# Mutations at the interface of a minibinder with the TMPRSS5 SRCR domain

The starting design was a 64-residue minibinder that laid its β-sheet across the SRCR domain of human transmembrane protease serine 5 (TMPRSS5). All structures and effects described here were computed, and none was measured.

Target sequence: FRINSEDFLLEAQVRDQPRWLLVCHEGWSPALGLQICWSLGHLRLTHHKGVNLTDIKLNSSQEFAQLSPRLGGFLEEAWQPRNNCTSGQVVSLRCS

Starting binder sequence: QKFKIIKEYKHPDISIYLLKDDKGKYYLYIEYEYGGEQYELLLKPNFEDFDEEGFEEQVKVLDQ

Computed backbone of the complex, before any changes:
Amino acid sequence: FRINSEDFLLEAQVRDQPRWLLVCHEGWSPALGLQICWSLGHLRLTHHKGVNLTDIKLNSSQEFAQLSPRLGGFLEEAWQPRNNCTSGQVVSLRCS
Amino acid sequence: QKFKIIKEYKHPDISIYLLKDDKGKYYLYIEYEYGGEQYELLLKPNFEDFDEEGFEEQVKVLDQ
Repeated sequence: FRINSEDFLLEAQVRDQPRWLLVCHEGWSPALGLQICWSLGHLRLTHHKGVNLTDIKLNSSQEFAQLSPRLGGFLEEAWQPRNNCTSGQVVSLRCS
Repeated sequence: QKFKIIKEYKHPDISIYLLKDDKGKYYLYIEYEYGGEQYELLLKPNFEDFDEEGFEEQVKVLDQ
């Protein structure tokens, strides 16, 4: 994972692909934001929000990471690449 | 791999567990439901000083 320093959008790298994908807000929980902050080496979740895709500039080749329902396994392995987000939103995340 | 539950935080919709394996390493485990789908996810914290007190202090953010 990484957080863009200018717009605070959350990005994930799917294990077998080198590119960074914007994280879809579908299936999001505040607990997930806290865990991601901890995985980045931060102690605190200070902000999380769904951001409408209509409010951000995207190129036509932008891909997204969708969290899949899972019963166990590591979070980093739970993402599927998508061409859009069903909710029309991506995640903005701030840690400290 | 065997896990021991050290701490748990239970909210009506979310459960978070602090786990410790038999080597003394900590893991986080969350359970929640979204849109009728169940999510159960495991994560290892990326810093050396994570402990039981840090867990309890930080999960309180979710109560607010």

Strands 2 and 3 of the binder covered the target helix bearing Ala31, Leu32 and Gln35, and strand 3 extended to the loop around target Gly27. Strand 4 ran beside the target segment from Leu67 to Leu75, pairing with it through backbone hydrogen bonds. The following binder loop and helix gathered around target Trp38. Each mutant was made from, and compared with, the best design up to that point, called the working design.

## The sheet and the loop beside target Trp38

The first mutant changed binder Tyr29 to Asn and Gln38 to Asn. The tyrosine had grazed target Gln35 and Gly72, and the glutamine had rested on target Leu71. The pair was predicted to be neutral and was not kept. Asn29 brushed target Gln35 and Asn38 skimmed the target loop from Pro69 to Leu71, suggesting that neither original side chain contributed much.

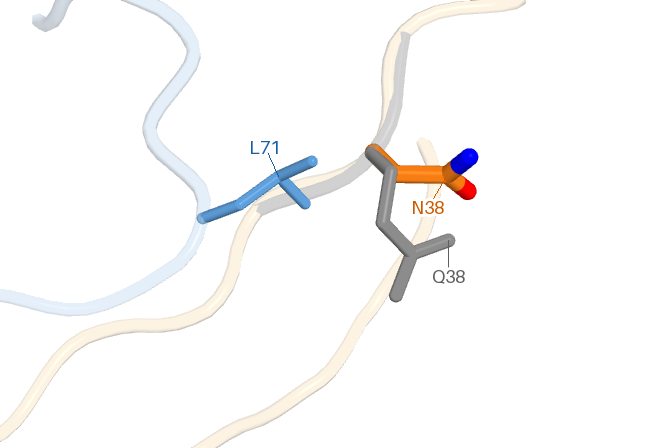
Binder Gln38 to Asn beside target Leu71, with the old side chain in gray, the new one in orange and the target residue in blue. Dashes in these pictures mark polar contacts in a single prediction; a bond that most other predictions lack is treated as absent in the text.

Binder Leu28 to Pro and Phe50 to Gln altered residues that both leaned on target Trp38. This combination was also neutral in the prediction, and the starting design remained in use. Both replacements still reached Trp38, and Pro28 also met target Gln35. Binder Lys44 gained contact with target Phe74, which may have offset contacts lost by binder Leu43, Asn46 and Phe47.

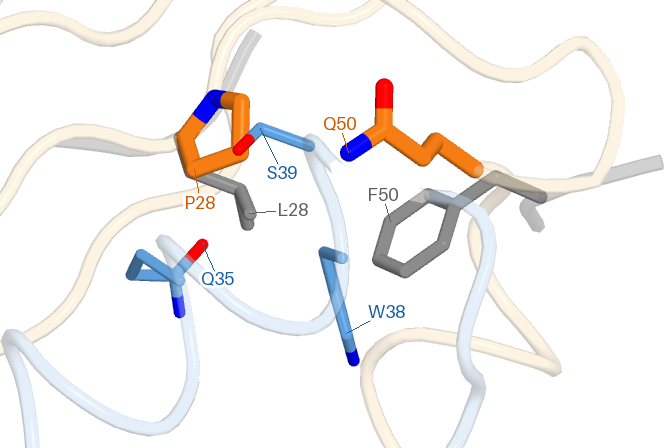
Binder Leu28 to Pro and Phe50 to Gln, with target Gln35, Trp38 and Ser39.

Binder Leu43 to Ser was combined with Phe47 to Met. The leucine had touched target Gln35, Ser39 and Leu75, and the phenylalanine target Trp38, Gly41 and Leu43. The mutant was predicted to be deleterious. It could not be placed reliably on the target; loss of nonpolar surface was a plausible cause, although the two mutations were not separated.

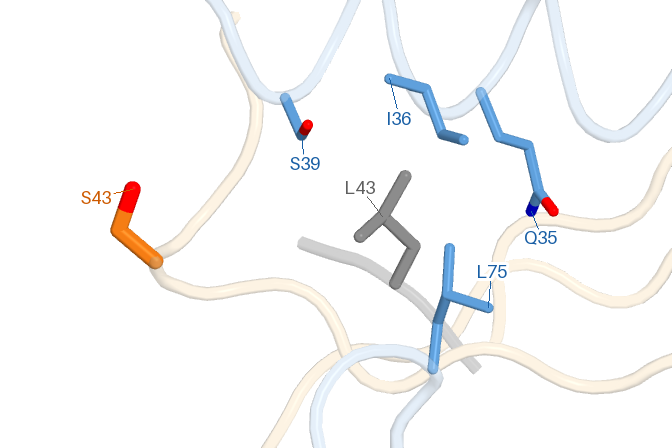
Binder Leu43 to Ser, laid onto the working design's pose, with target Gln35, Ile36, Ser39 and Leu75.

In the binder loop, Pro45 to Ile replaced a residue that had only glanced off target Trp38. The mutation was predicted to stabilize the complex greatly and entered the working design. Ile45 settled against the tryptophan, as did binder Leu43, while binder Asn46 lost its hold on target Trp38 and Ser39. Better hydrophobic cover of the indole ring probably outweighed the lost hydrogen bonds.

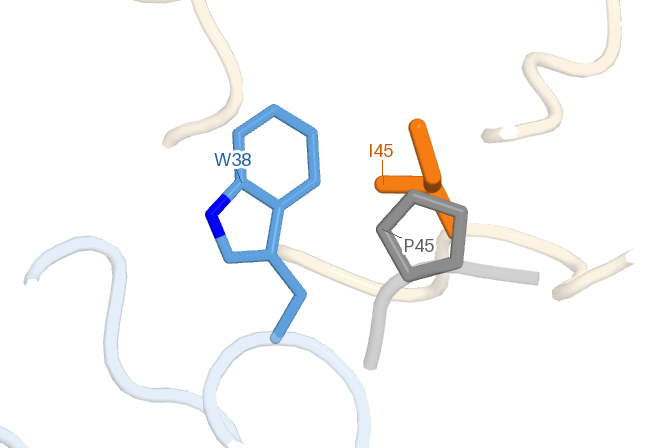
Binder Pro45 to Ile next to target Trp38.

## The target helix and its flanking loops

Binder Leu62 to Tyr changed a helix residue that lay against target Pro30 and Ala31. Strong destabilization of the complex was predicted, and no dependable pose emerged. The longer, rigid phenol may not have fitted where leucine met the start of the target helix.

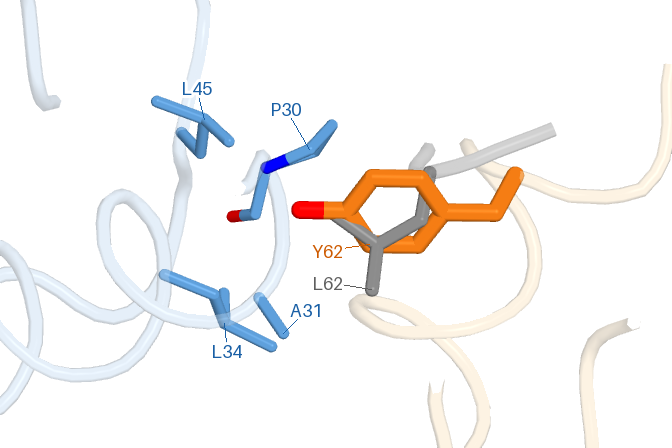
Binder Leu62 to Tyr, superposed on the working design's pose, with target Pro30, Ala31, Leu34 and Leu45.

Another mutant carried binder Tyr32 to Met and Leu41 to Glu. Tyr32 had hydrogen-bonded to the backbone of target Gly27 and touched Ser29. Leu41 had rested against target Leu67 and Leu75, with its backbone bonded to target Gln35. The pair was predicted to be strongly deleterious, and its placement was uncertain. Losing the tyrosine hydroxyl or bringing a carboxylate among leucines could each have been responsible.

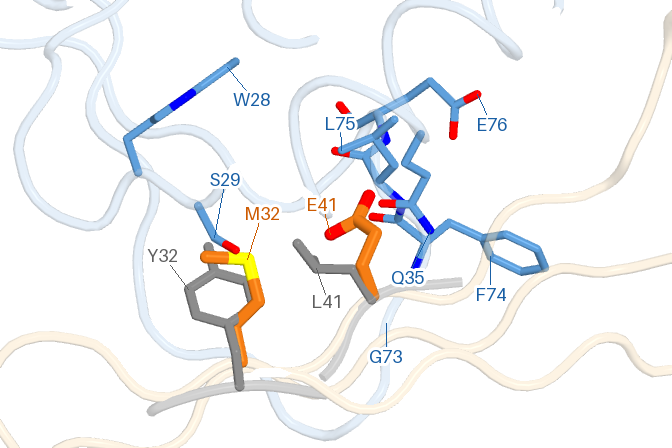
Binder Leu41 to Glu and Tyr32 to Met, laid onto the working design's pose, with target residues including Ser29, Gln35 and Leu75.

Binder Ile30 to Phe altered the strand 3 residue seated on target Ala31, Leu32 and Gln35. It was predicted to destabilize the complex severely. No reliable arrangement was found, possibly because the sheet lay too close to the target helix to admit an aromatic ring.

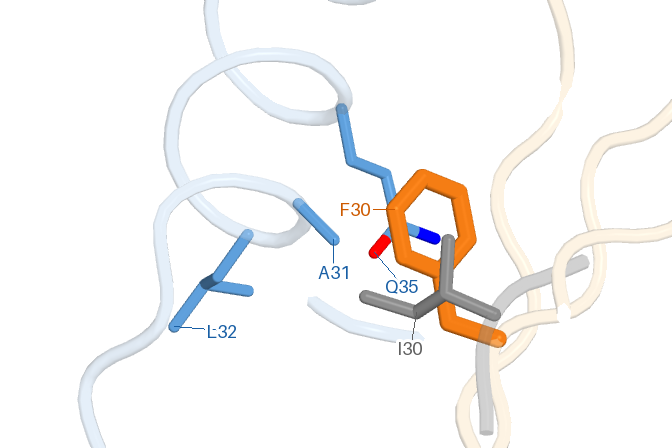
Binder Ile30 to Phe, with target Ala31, Leu32 and Gln35.

On strand 4, binder Tyr39 to Asp replaced a ring that had spanned target Leu67, Ser68 and Pro69. The predicted effect was strongly deleterious, with the binding mode unresolved. Aromatic rings stack well on proline, and a short, charged aspartate probably could not supply an equivalent surface.

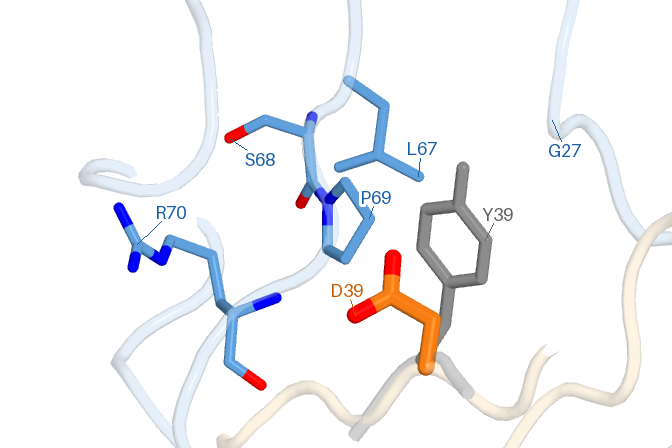
Binder Tyr39 to Asp, overlaid on the working design's pose, with target residues including Leu67, Ser68 and Pro69.

Binder Leu41 to Ala was paired with Leu43 to His. The former leucine had contacted target Leu67 and Leu75, and the latter target Gln35, Trp38 and Ser39. Together the mutations were predicted to destabilize the complex greatly. Ala41 merely grazed Gln35, whereas His43 stayed against Trp38 and Ser39 and hydrogen-bonded to the Trp38 backbone. Lost packing at position 41 was a likely contributor, although binder Ile16 and Leu28 also lost contacts. A new salt bridge between binder Glu57 and target Arg44 apparently did not compensate.

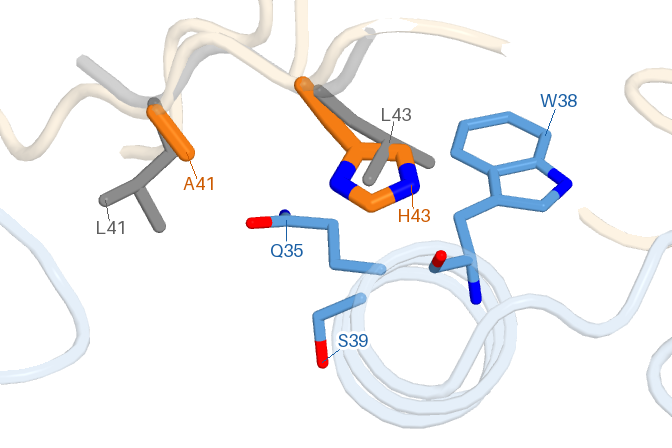
Binder Leu43 to His and Leu41 to Ala, with the old binder laid onto the new pose beside target Gln35, Trp38 and Ser39.

Binder Leu42 to Phe changed a residue that paired with the backbone of target Gly73 and Leu75 and touched Phe74. The mutation was predicted to be deleterious. Phe42 preserved those interactions and added packing against target Gly72 and Gly73, so its own contacts did not explain the result. Changes elsewhere may have mattered, including the withdrawal of binder Leu43 from target Trp38.

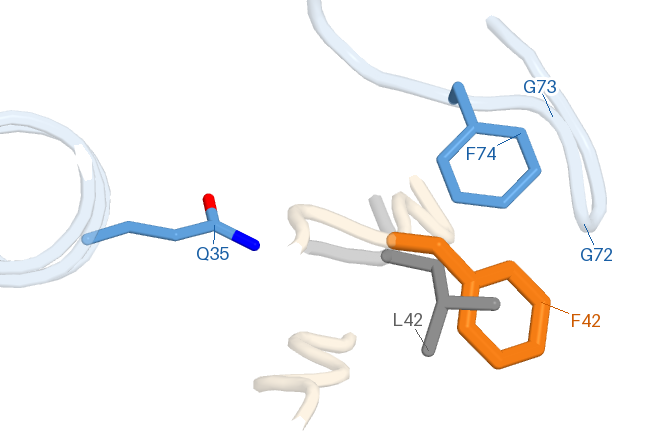
Binder Leu42 to Phe, with target Gln35, Gly72, Gly73 and Phe74.

Binder Ile30 to Tyr and Phe47 to Val were made together. Ile30 had covered target Ala31, Leu32 and Gln35, while Phe47 had met target Trp38 and the loop from Gly41 to Leu43. A large destabilization was predicted, without a trustworthy pose. This agreed with the earlier result for an aromatic residue at position 30, although the smaller valine may also have contributed.

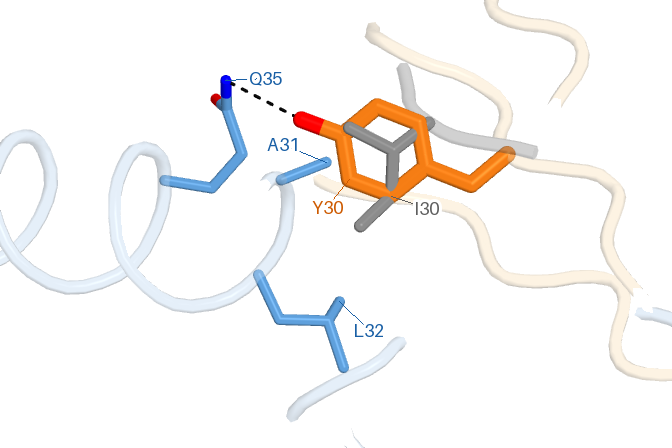
Binder Ile30 to Tyr beside target Ala31, Leu32 and Gln35.

Binder Gln38 to Val accompanied Leu41 to Trp. In this working design the glutamine only brushed target Pro69, while the leucine sat against target Leu67 and Leu75. The mutant was predicted to be strongly deleterious and had no well-defined position on the target. Because binder residue 38 was peripheral, crowding by the bulky indole seemed the likelier cause.

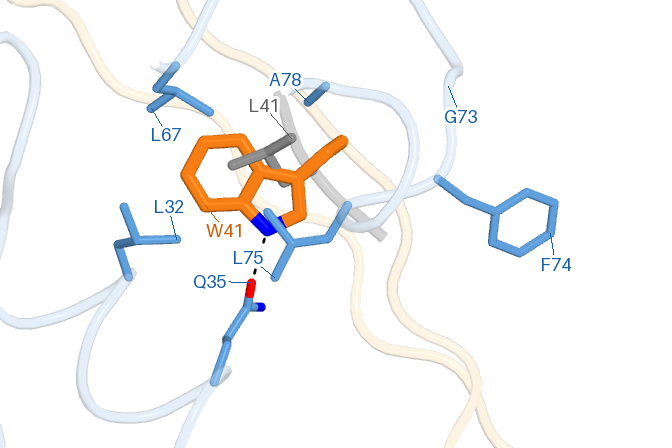
Binder Leu41 to Trp among target residues including Leu32, Gln35, Leu67 and Leu75.

## The binder loop, strand 3 and the binder helix

Binder Asn46 to Lys affected a loop residue that no longer had any persistent contact with the target. It was predicted to be beneficial and joined Ile45 in the working design. Lys46 made no lasting contact either, so the contacts offered no explanation; an effect on loop conformation or overall charge was possible.

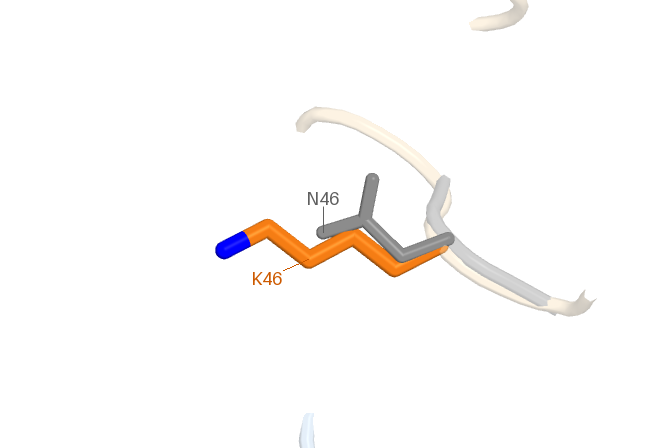
Binder Asn46 to Lys, with no target residue near enough to be drawn.

Binder Tyr32 to His was combined with Gln58 to Tyr. Tyr32 had engaged target Gly27 and Ser29, and Gln58 had lain against target Leu43 and Arg44. The complex was predicted to be greatly destabilized. His32 kept the hydrogen bond to Gly27, while Tyr58 bonded to the backbone of target Ala31 and pressed on Ala31, Leu34, Gln35 and Trp38. The pose shifted, and binder Ile16 and Leu28 lost contacts with that helix. The new tyrosine may have displaced the sheet, although its effect was not isolated.

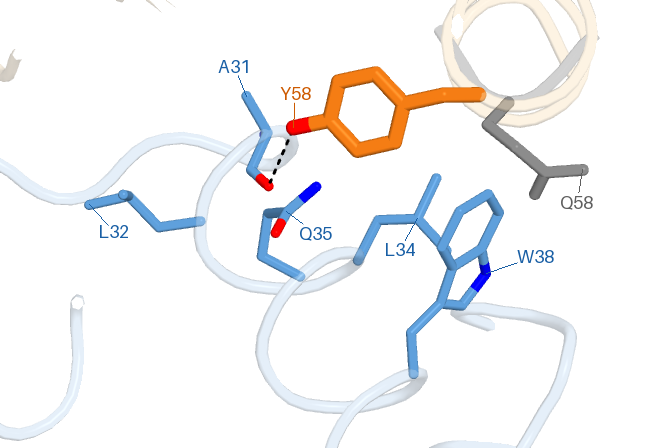
Binder Gln58 to Tyr, with the old binder laid onto the new pose and target Ala31, Leu32, Leu34, Gln35 and Trp38 drawn.

Binder Ile30 to Leu exchanged one isomer for another over target Ala31, Leu32 and Gln35. The change was predicted to be deleterious. Leucine reached the same residues, so the contacts alone did not account for this. Taken with the aromatic substitutions, it suggested a preference for the compact, β-branched shape of isoleucine, which also suits a strand.

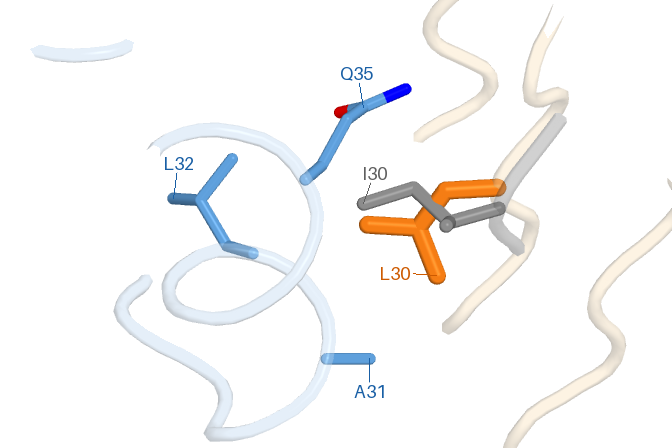
Binder Ile30 to Leu, with target Ala31, Leu32 and Gln35.

Binder Tyr34 to Lys replaced a residue that had hydrogen-bonded to target Glu26 and lain over Glu26 and Gly27. The predicted effect was neutral, and the tyrosine was retained. Lys34 touched only Gly27. Either the Glu26 interaction mattered little, or longer-range attraction between the opposite charges made up for its loss.

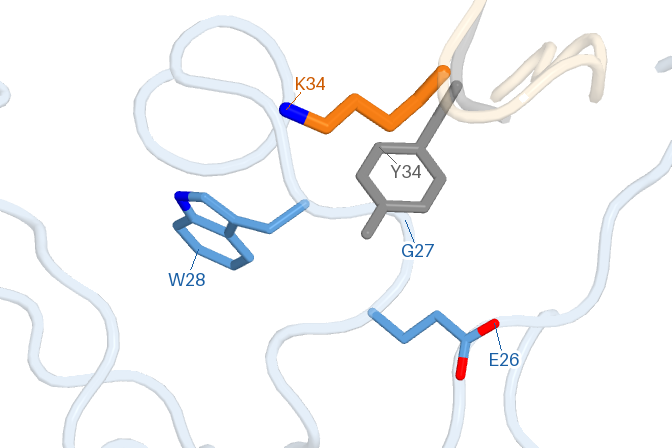
Binder Tyr34 to Lys near target Glu26, Gly27 and Trp28.

Binder Tyr32 to His was then paired with Ile45 to Phe. The tyrosine had contacted target Gly27 and Ser29, and the isoleucine target Trp38. This mutant was predicted to be strongly deleterious and yielded no credible pose. Every mutant lacking Tyr32 had fared poorly, hinting that it mattered, but each carried a second mutation, and here Phe45 might have crowded Trp38.

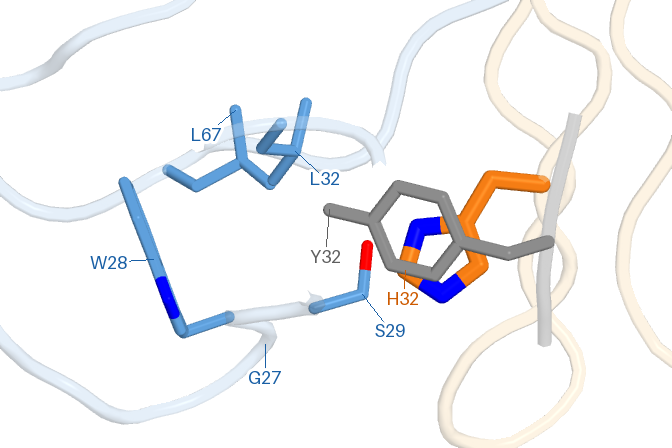
Binder Tyr32 to His, with target Gly27, Trp28, Ser29, Leu32 and Leu67.

Binder Leu28 to Met came with Gln58 to Gly. Leu28 had touched target Gln35 and Trp38, with its backbone bonded to Gln35, and Gln58 had met target Leu43 and Arg44. The pair was predicted to stabilize the complex greatly, and both mutations were carried forward. Met28 kept the leucine's interactions and extended to target Leu34, while Gly58 made only faint contacts. Binder Ile14, Phe55 and Glu57 gained contact with target Ala31, Trp38 and Leu43, respectively. A longer, flexible side chain together with less bulk on the helix may have allowed a closer fit, but neither mutation could be credited alone.

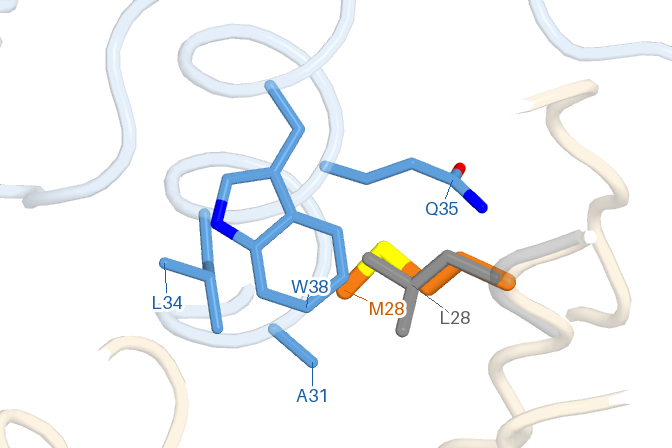
Binder Leu28 to Met, with target Ala31, Leu34, Gln35 and Trp38.

Binder Tyr27 to Trp enlarged a residue that had just reached target Phe74. It was predicted to be neutral and was not adopted. Trp27 rested more fully on Phe74, and binder Glu40 gained a backbone hydrogen bond with target Gly73, but binder Leu62 parted from target Leu34. These changes may have cancelled out.

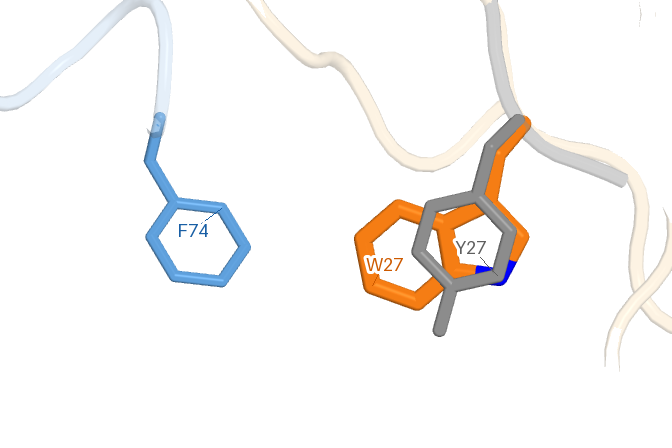
Binder Tyr27 to Trp beside target Phe74.

## The interface as a whole

The best design carried Leu28 to Met, Pro45 to Ile, Asn46 to Lys and Gln58 to Gly. Its complex was predicted to be far more stable than that of the starting design, and its interface was modelled with confidence.

Final binder sequence: QKFKIIKEYKHPDISIYLLKDDKGKYYMYIEYEYGGEQYELLLKIKFEDFDEEGFEEGVKVLDQ

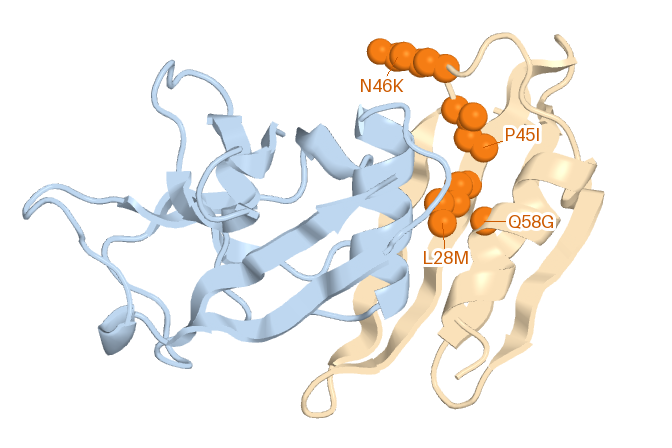
The whole final complex, with the target in pale blue, the binder in pale orange and side chains that differ from the start as orange spheres.

The predictions favored a hydrophobic enclosure of target Trp38, supplied by binder Met28, Leu43, Ile45, Phe47, Phe50 and Phe55. Near the start of the target helix they favored aliphatic residues, namely isoleucine at binder position 30 and leucine at 62. Along strand 4, the preferred design kept aromatic Tyr39 on target Pro69, Leu41 against target Leu67 and Leu75, and Leu42 paired with the target backbone. Binder Tyr32, bonded to target Gly27, appeared worth keeping, although it was never varied alone. Glycine at binder position 58 was favored in company with Met28, and lysine at 46 for no evident structural reason, while positions 27, 29, 34 and 38 tolerated the substitutions tried.

The predictions argued against aromatic replacements at binder positions 30, 42 and 62 and against aspartate at 39. On the less direct evidence of double mutants, they also disfavored tyrosine at 58, small or polar replacements for binder Leu43, and charged, very small or very large residues at 41.